# Changing a nanobody against a phasin family protein

The target is a phasin family protein from Hyphomicrobiales, possibly a single domain of it: MAYGKLSENGLKTAIDQTKEAIQRGHDLLKTVAEKPTTKGLELVAASTPLLIEKLEQDLAKLEKALEKKSKA

The starting nanobody, numbered sequentially along its chain as the target is: QVQLVESGGGLVQPGGSLRLSCAASGSISSSDVFGWYRQAPGKQRELVAHILSGDITGYADSVKGRFTISRDNAKNTVYLQMNSLKPEDTAVYYCNEAKDPFAIGYGDDDAPGSSWGQGTQVTVSS

Predicted structure:
Amino acid sequence: MAYGKLSENGLKTAIDQTKEAIQRGHDLLKTVAEKPTTKGLELVAASTPLLIEKLEQDLAKLEKALEKKSKA
Amino acid sequence: QVQLVESGGGLVQPGGSLRLSCAASGSISSSDVFGWYRQAPGKQRELVAHILSGDITGYADSVKGRFTISRDNAKNTVYLQMNSLKPEDTAVYYCNEAKDPFAIGYGDDDAPGSSWGQGTQVTVSS
Repeated sequence: MAYGKLSENGLKTAIDQTKEAIQRGHDLLKTVAEKPTTKGLELVAASTPLLIEKLEQDLAKLEKALEKKSKA
Repeated sequence: QVQLVESGGGLVQPGGSLRLSCAASGSISSSDVFGWYRQAPGKQRELVAHILSGDITGYADSVKGRFTISRDNAKNTVYLQMNSLKPEDTAVYYCNEAKDPFAIGYGDDDAPGSSWGQGTQVTVSS
């Protein structure tokens, strides 16, 4: 994704949305750990850490882009 | 929110292959999440494969190594390649979209935010 094309407000919105998605991923992992899992939930629980990792990488890139945009 | 239509099912012998297609009636984005589900008679619908943002994929243990989910965003289509088919793969197969792959129930019979289409029948019989 080309973050340099987003406005400063666009970057702030994307950062907030990404943080919220990461938190929801962690909430899902906690909920699955607290309940008997079905096969479908096991599949989702196995994929969730990978998606969180990708979202954390995206967040780092977004925050770097915002820092550059704010100093320009 | 888009309408999804499944196709590509049929009757095959054990060991055979089929490719299912899931055609969207409207635009889909690369951030949209899709799953393939199946339901055999008298059983609950189960998630067998999903594709998430960044092309992260996941598979039920019963289909790992045999099924491959993929998508072609230019064609608004998601695919399920099914190889080495077994009689226990016999079911009606459905695709569905999940706006939030983290919602509780994604991958269960109560997939979030979905109305189920007619599906496509896969029958594996010698």

All structures and binding outcomes here are computed predictions, not measurements.

## Step 1: V33L, I104L, Y106D and D110N

The first step makes V33L in CDR1 and I104L, Y106D and D110N in CDR3. Of the old residues, only Y106 has a consistent partner, the target's V44. Looking at these changes together, the predicted binding verdict is strongly favorable, and the variant becomes the current lead.

L104 now rests against target V44, while D106 grazes target L41 and L33 grazes target L51. N110 makes no lasting contact. The binder's F102 also changes partners, leaving target G25, T48 and L51 for T31 and L41. Leucine may cover the hydrophobic V44 better than the old arrangement did, but no single change can take the credit.

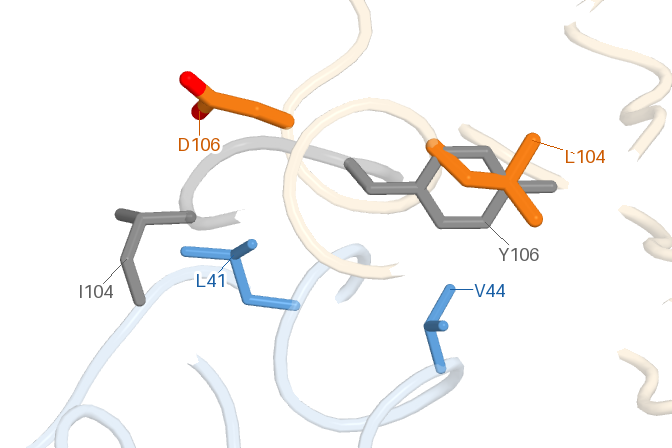
Y106D and I104L near target L41 and V44, with the old binder laid onto the new pose, old side chains in gray, new ones in orange and target residues in blue. Each close-up shows one of several predicted models, with close polar atoms joined by dashes; some don't hold up in repeat predictions, and the text doesn't count them.

## Step 2: S53L, I56L, L104W and D106Y

In CDR2, S53 skims target L51, K54 and L55, and I56 sits against target L50 and L51. In CDR3, L104 covers target V44 and D106 lies at the edge of target L41. Judged against the current lead, S53L, I56L, L104W and D106Y confer greatly diminished predicted binding, and the lead stays.

The variant cannot be placed reliably on the target, so there are no new contacts to read. Tryptophan may be too large for position 104, though any of the changes could contribute.

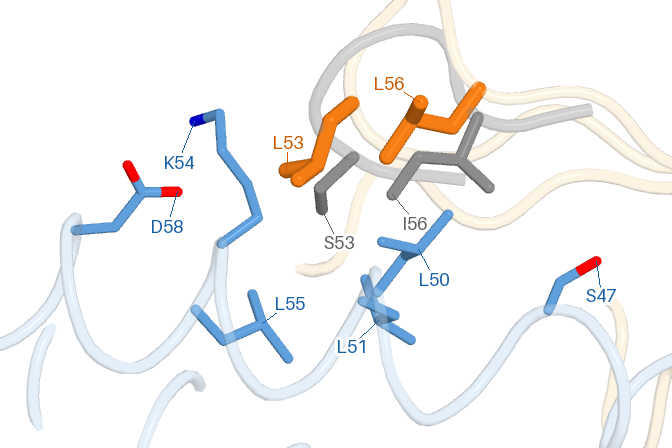
I56L and S53L near target L50, L51, K54 and L55, with the variant laid onto the earlier design's pose.

## Step 3: S30G, H50R, L52V and A103V

The binder's H50 lies against target L43 and V44 and hydrogen-bonds to S47, while its L52 meets target S47 and L51. Binder S30 and A103 only brush target M1 and R24, respectively. The computed verdict on S30G, H50R, L52V and A103V is sharply reduced binding, and none is kept.

No dependable pose emerges. A long, charged arginine may be unable to reproduce histidine's compact fit and hydrogen bond, and valine has less reach than leucine. Neither explanation is tested separately.

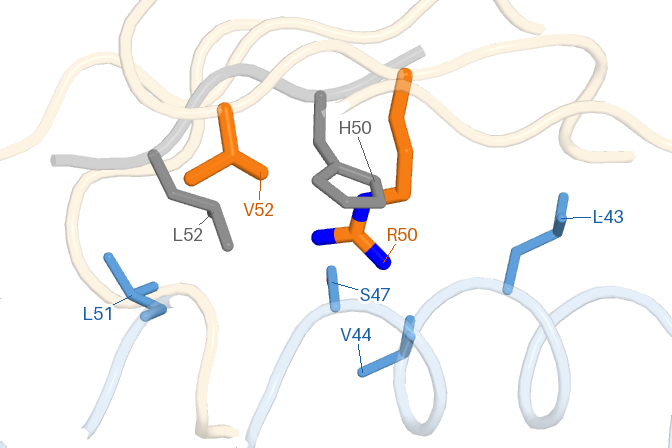
H50R and L52V near target L43, V44, S47 and L51.

## Step 4: L33V, P101L, L104I and D106Y

L33V, L104I and D106Y restore starting residues, giving up side chains that touch target L51, V44 and L41, respectively. P101L replaces a CDR3 proline that leans on target L51. The prediction for the binder is that these changes make it bind the target about as well as before, so the lead is unchanged.

L101 spans target L28, V44 and L51. I104 still meets target V44, Y106 settles against target L41, and V33 has no regular partner. The binder's F102 loses target L41. A level result can hide gains and losses that cancel.

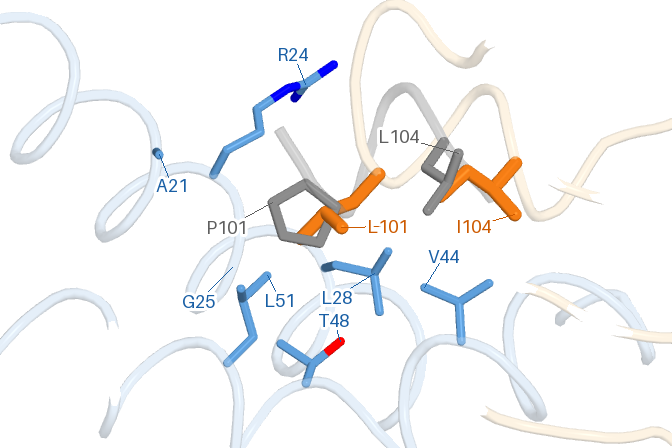
P101L and L104I near target L28, V44 and L51.

## Step 5: P101S

This step changes only P101, whose ring rests on target L51. For the P101S variant, the predicted strength of binding shrinks, and proline stays.

Serine makes only glancing contact with target L28, L41 and V44, and the packing against L51 is gone. A small polar side chain probably covers this hydrophobic surface poorly. Losing proline's restraint on the backbone may also matter.

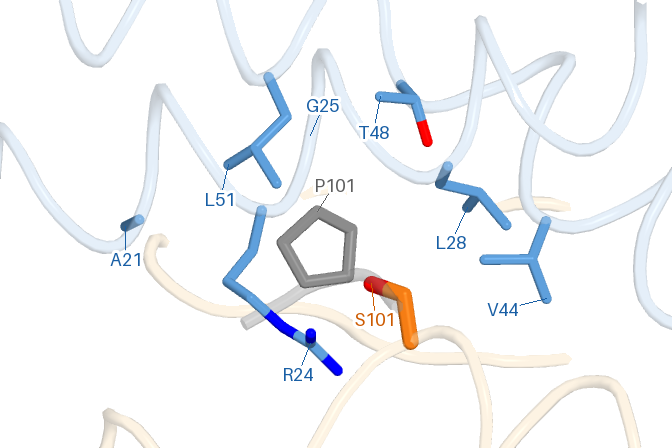
P101S near target L28, V44 and L51.

## Step 6: L104I

The binder's L104, which covers target V44, returns to isoleucine on its own. Assuming the binder acquires L104I, the complex is expected to be far less stable, so leucine is retained.

The prediction yields no trustworthy pose. These residues are equal in size, but isoleucine branches next to the backbone, which may alter how the loop fits. Context matters too, since I104 does reach target V44 alongside the other changes of step 4.

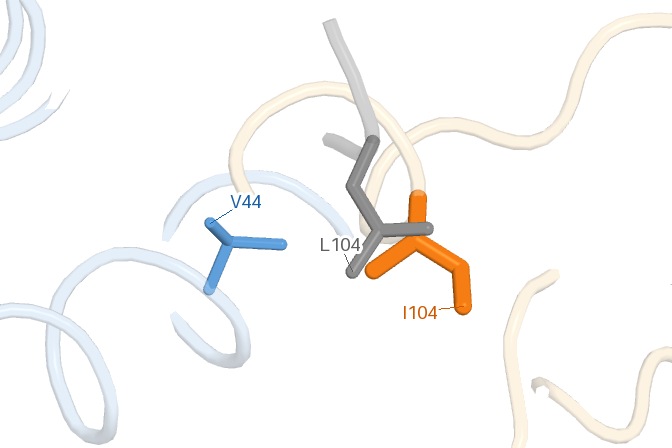
L104I beside target V44.

## Step 7: S53K, G54S, G58S and A103S

These changes replace small residues that touch the target lightly. Binder S53 is near target L51, K54 and L55, binder G54 near K54, binder G58 near S47, and binder A103 near R24. Looking at the set, the predicted binding verdict is strongly unfavorable, and the lead stands.

The variant's placement is too uncertain to give contacts. The new lysine could repel target K54, and the glycines may provide clearance or backbone shapes that serine cannot, but the cause remains open.

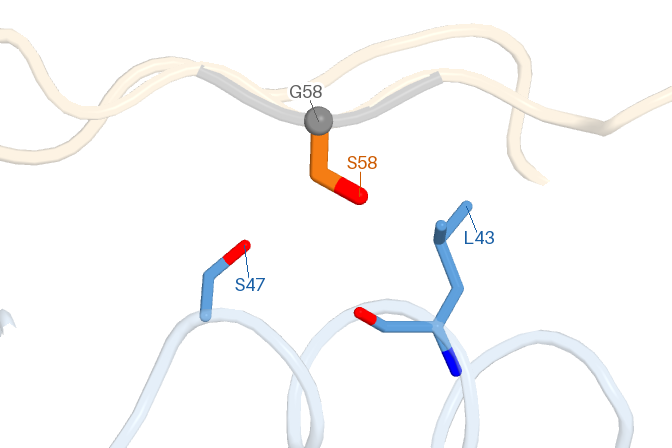
G58S near target L43 and S47, with the variant laid onto the earlier design's pose.

## Step 8: P101F

Here P101, the proline against target L51, becomes phenylalanine. Judged against the current lead, P101F confers diminished binding in the model and is not carried forward.

F101 lies against target R24, G25, L28 and L51, and the binder's D106 moves closer onto target L41. These added contacts do not explain the decline. A broad, rigid ring may fit the space awkwardly, which would mean that hydrophobic bulk alone is not enough.

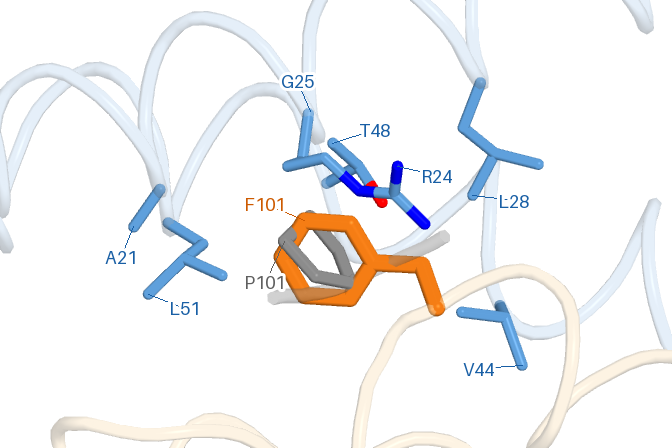
P101F near target R24, G25, L28 and L51.

## Step 9: G105Y

The binder's G105, in CDR3, passes lightly over target T38, G40, L41 and V44. The predicted verdict on G105Y is greatly reduced binding, and glycine stays.

Tyrosine presses against target G40 and L41, while the binder's F102 loses its contact with L41. Glycine probably lets the loop bend or lie close to the start of this target helix in a way that a large side chain disrupts.

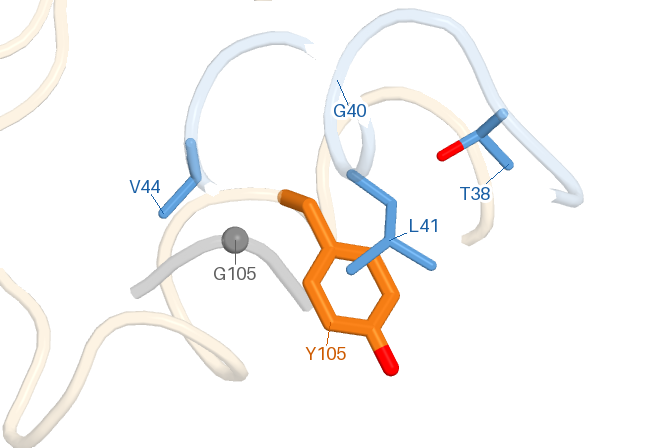
G105Y near target T38, G40, L41 and V44.

## Step 10: L33M, I56L, D100N and G105T

The binder's D100 forms a salt bridge with target R24, and its I56 lies against target L50 and L51. Binder L33 grazes target L51, and G105 skims the target around G40 and L41. Together, L33M, I56L, D100N and G105T are predicted to make the binder bind much worse, and all are dropped.

M33 and L56 keep their predecessors' partners. N100 still touches target R24 but, being neutral, cannot form the salt bridge, and T105 has no consistent contact. The lost charge pair and the lost glycine are both plausible causes.

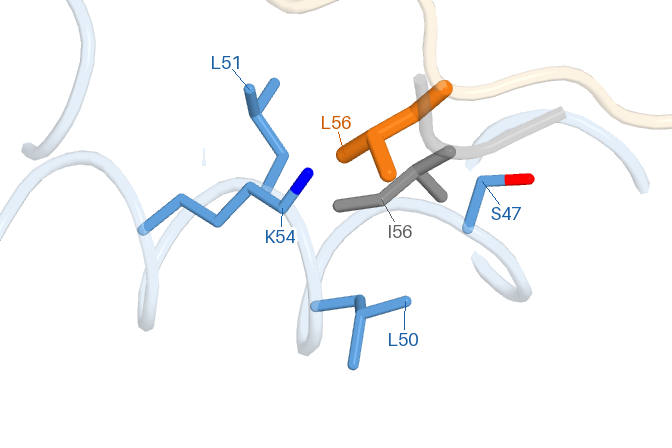
I56L near target S47, L50, L51 and K54.

## Step 11: P101L

P101, still resting on target L51, now becomes leucine with no accompanying change. For the P101L variant, the predicted strength of binding grows, and it becomes the current lead.

L101 keeps target L51 and adds L28 and V44, bridging two target helices. The binder's D106 settles onto target L41 as F102 leaves it, and D100 loses its packing against target R24 but keeps the salt bridge. Leucine seems to offer more reach than proline, more nonpolar surface than serine and a more adaptable shape than phenylalanine. This also suggests that the reversions in step 4 masked its benefit.

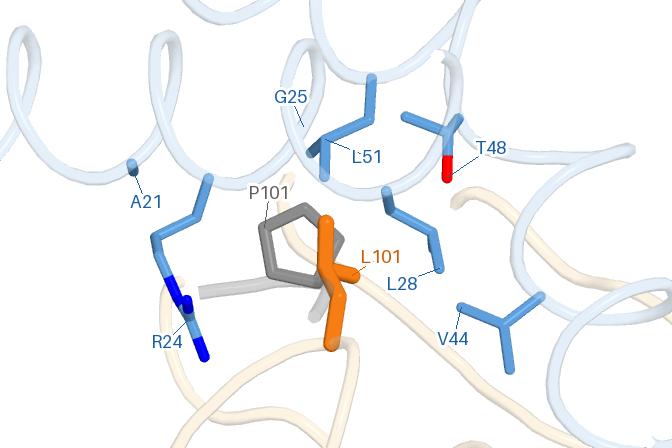
P101L near target L28, V44 and L51.

## Step 12: D32H

D32, in the binder's CDR1, has no regular partner on the target. Assuming the binder acquires D32H, the modelled complex is about as stable as before, and the change is not kept.

Histidine finds no partner either. Removing the negative charge probably matters little because this position lies outside the contact surface.

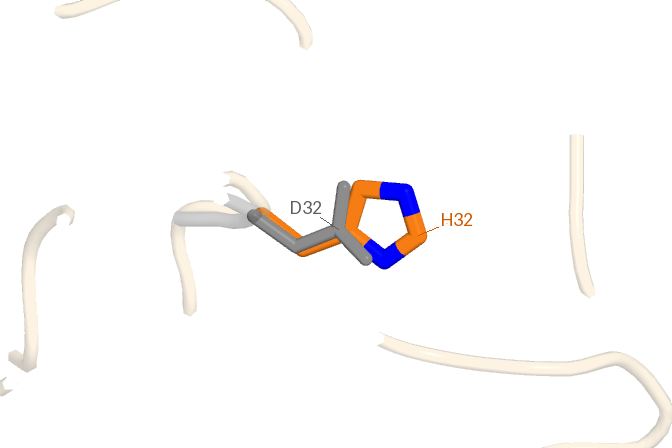
D32H, with no target residue close enough to be drawn.

## Step 13: S53M, I56V, T57L and G105T

In CDR2, I56 sits against target L50 and L51, while S53 brushes target L51 and T57 brushes target S47. In CDR3, G105 skims the target around G40, L41 and V44. Looking at S53M, I56V, T57L and G105T together, the computed binding verdict is unfavorable, so the lead holds.

M53 meets target L51 and L55, V56 meets target S47, L50 and K54, and T105 meets target G40, L41 and V44. The backbone of L57 hydrogen-bonds to target S47, and binder D55 gains a salt bridge with target K54. However, binder L52, L101 and D106 lose their packing against target S47, L28 and L41, respectively. The new contacts may come at the price of a poorer fit elsewhere.

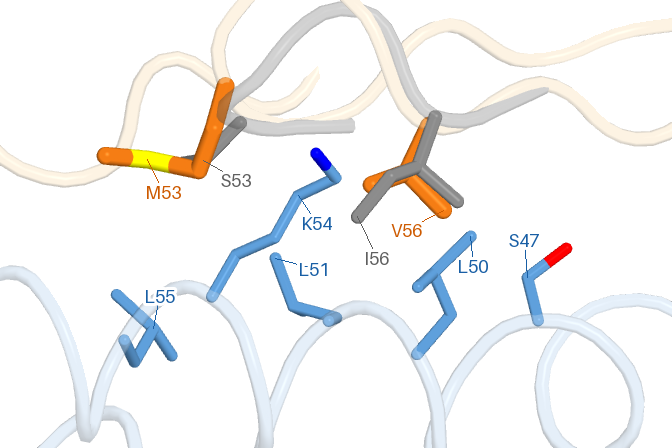
I56V and S53M near target S47, L50, L51, K54 and L55.

## Step 14: D55G, L101P, L104I and D106Y

D55G replaces a CDR2 residue with no lasting target contact. The other changes restore starting residues in CDR3, where L101 spans target L28, V44 and L51, L104 covers target V44, and D106 touches target L41. Judged against the current lead, the set confers greatly diminished predicted binding and is discarded.

No reliable pose is found. The result agrees with steps 6 and 11, which favor leucine at 104 and 101, but it cannot separate the effects of D55G and D106Y.

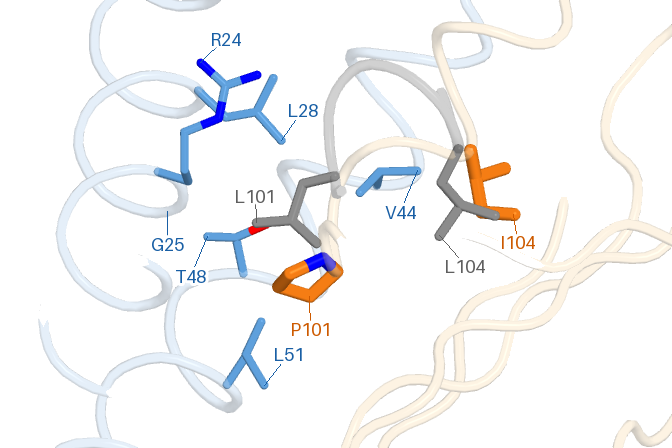
L101P and L104I near target L28, V44 and L51, with the variant laid onto the earlier design's pose.

## Step 15: S30L, F102Y, L104S and D106L

The binder's F102 nestles among target R24, D27, L28 and T31. Its L104 and D106 touch target V44 and L41, respectively, while S30 has no regular partner. The predicted verdict on S30L, F102Y, L104S and D106L is much reduced binding, and the lead remains.

Y102 retains only target L28, and L106 turns to target V44. Neither S104 nor L30 holds a contact. Tyrosine's hydroxyl may unsettle the ring, and serine is probably too small and polar to replace leucine, though the individual costs are unknown.

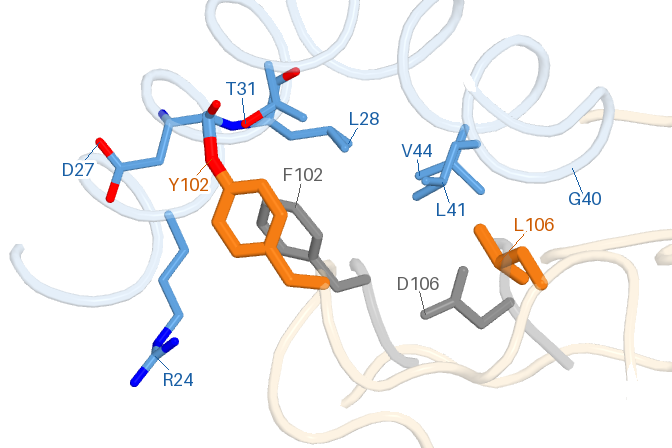
F102Y and D106L near target R24, D27, L28, T31, L41 and V44.

## Step 16: A98S

A98, near the base of the binder's CDR3, makes no consistent contact with the target. A98S is predicted to make the binder bind essentially no differently, and alanine stays.

Serine also stays clear of the target. A backbone hydrogen bond appears between binder G105 and target L41, but brings no evident benefit.

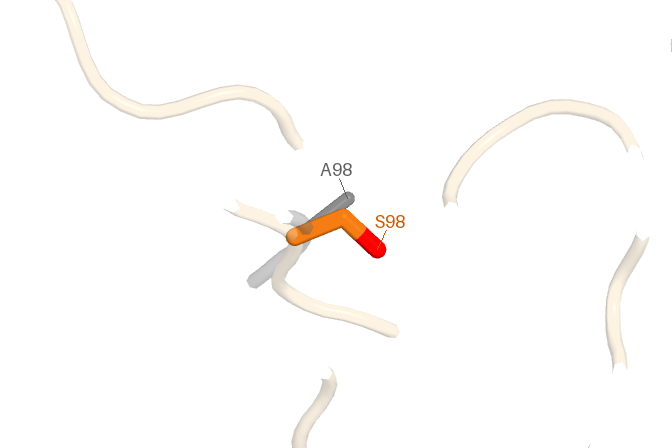
A98S, with no target residue close enough to be drawn.

## What this target wants from a binder

The best design overall comes from step 11 and carries V33L, P101L, I104L, Y106D and D110N. It is predicted to bind far better than the start, with moderate confidence in the modelled interface.

Its sequence is: QVQLVESGGGLVQPGGSLRLSCAASGSISSSDLFGWYRQAPGKQRELVAHILSGDITGYADSVKGRFTISRDNAKNTVYLQMNSLKPEDTAVYYCNEAKDLFALGDGDDNAPGSSWGQGTQVTVSS

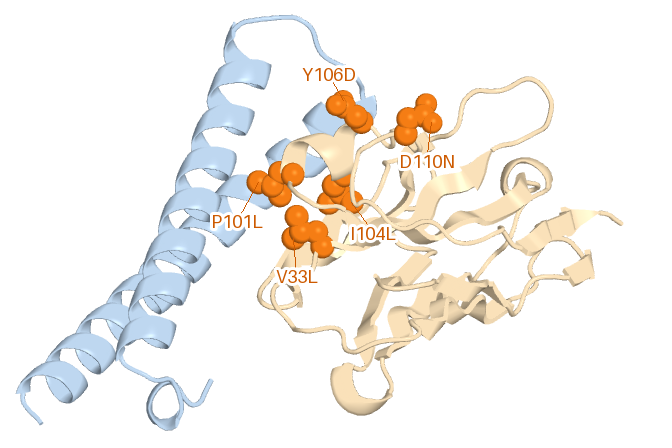
The whole final complex, with the target in pale blue, the binder in pale orange and the side chains that differ from the start as orange spheres.

The predictions favor covering the target's hydrophobic helical surface, especially L28, V44 and L51, with well-fitted nonpolar side chains. The clearest evidence is for binder L101, which spans this patch, L104, which covers V44, and glycine at 105, where the loop passes close to the target.

Other positions are supported by contacts and combined changes only. In CDR3, F102 supplies an aromatic ring against target R24, D27, L28 and T31, D100 supplies a negative charge for R24, and D106 borders L41. In CDR2, H50 hydrogen-bonds to target S47, while the aliphatic L52 and I56 cover target L51, with I56 also reaching L50. Framework L47, never changed, rests on target L43.

The predictions argue against serine or phenylalanine at binder position 101, isoleucine at 104 and tyrosine at 105. They also suggest caution with several simultaneous changes in CDR2, and with adding contacts that displace those already in place.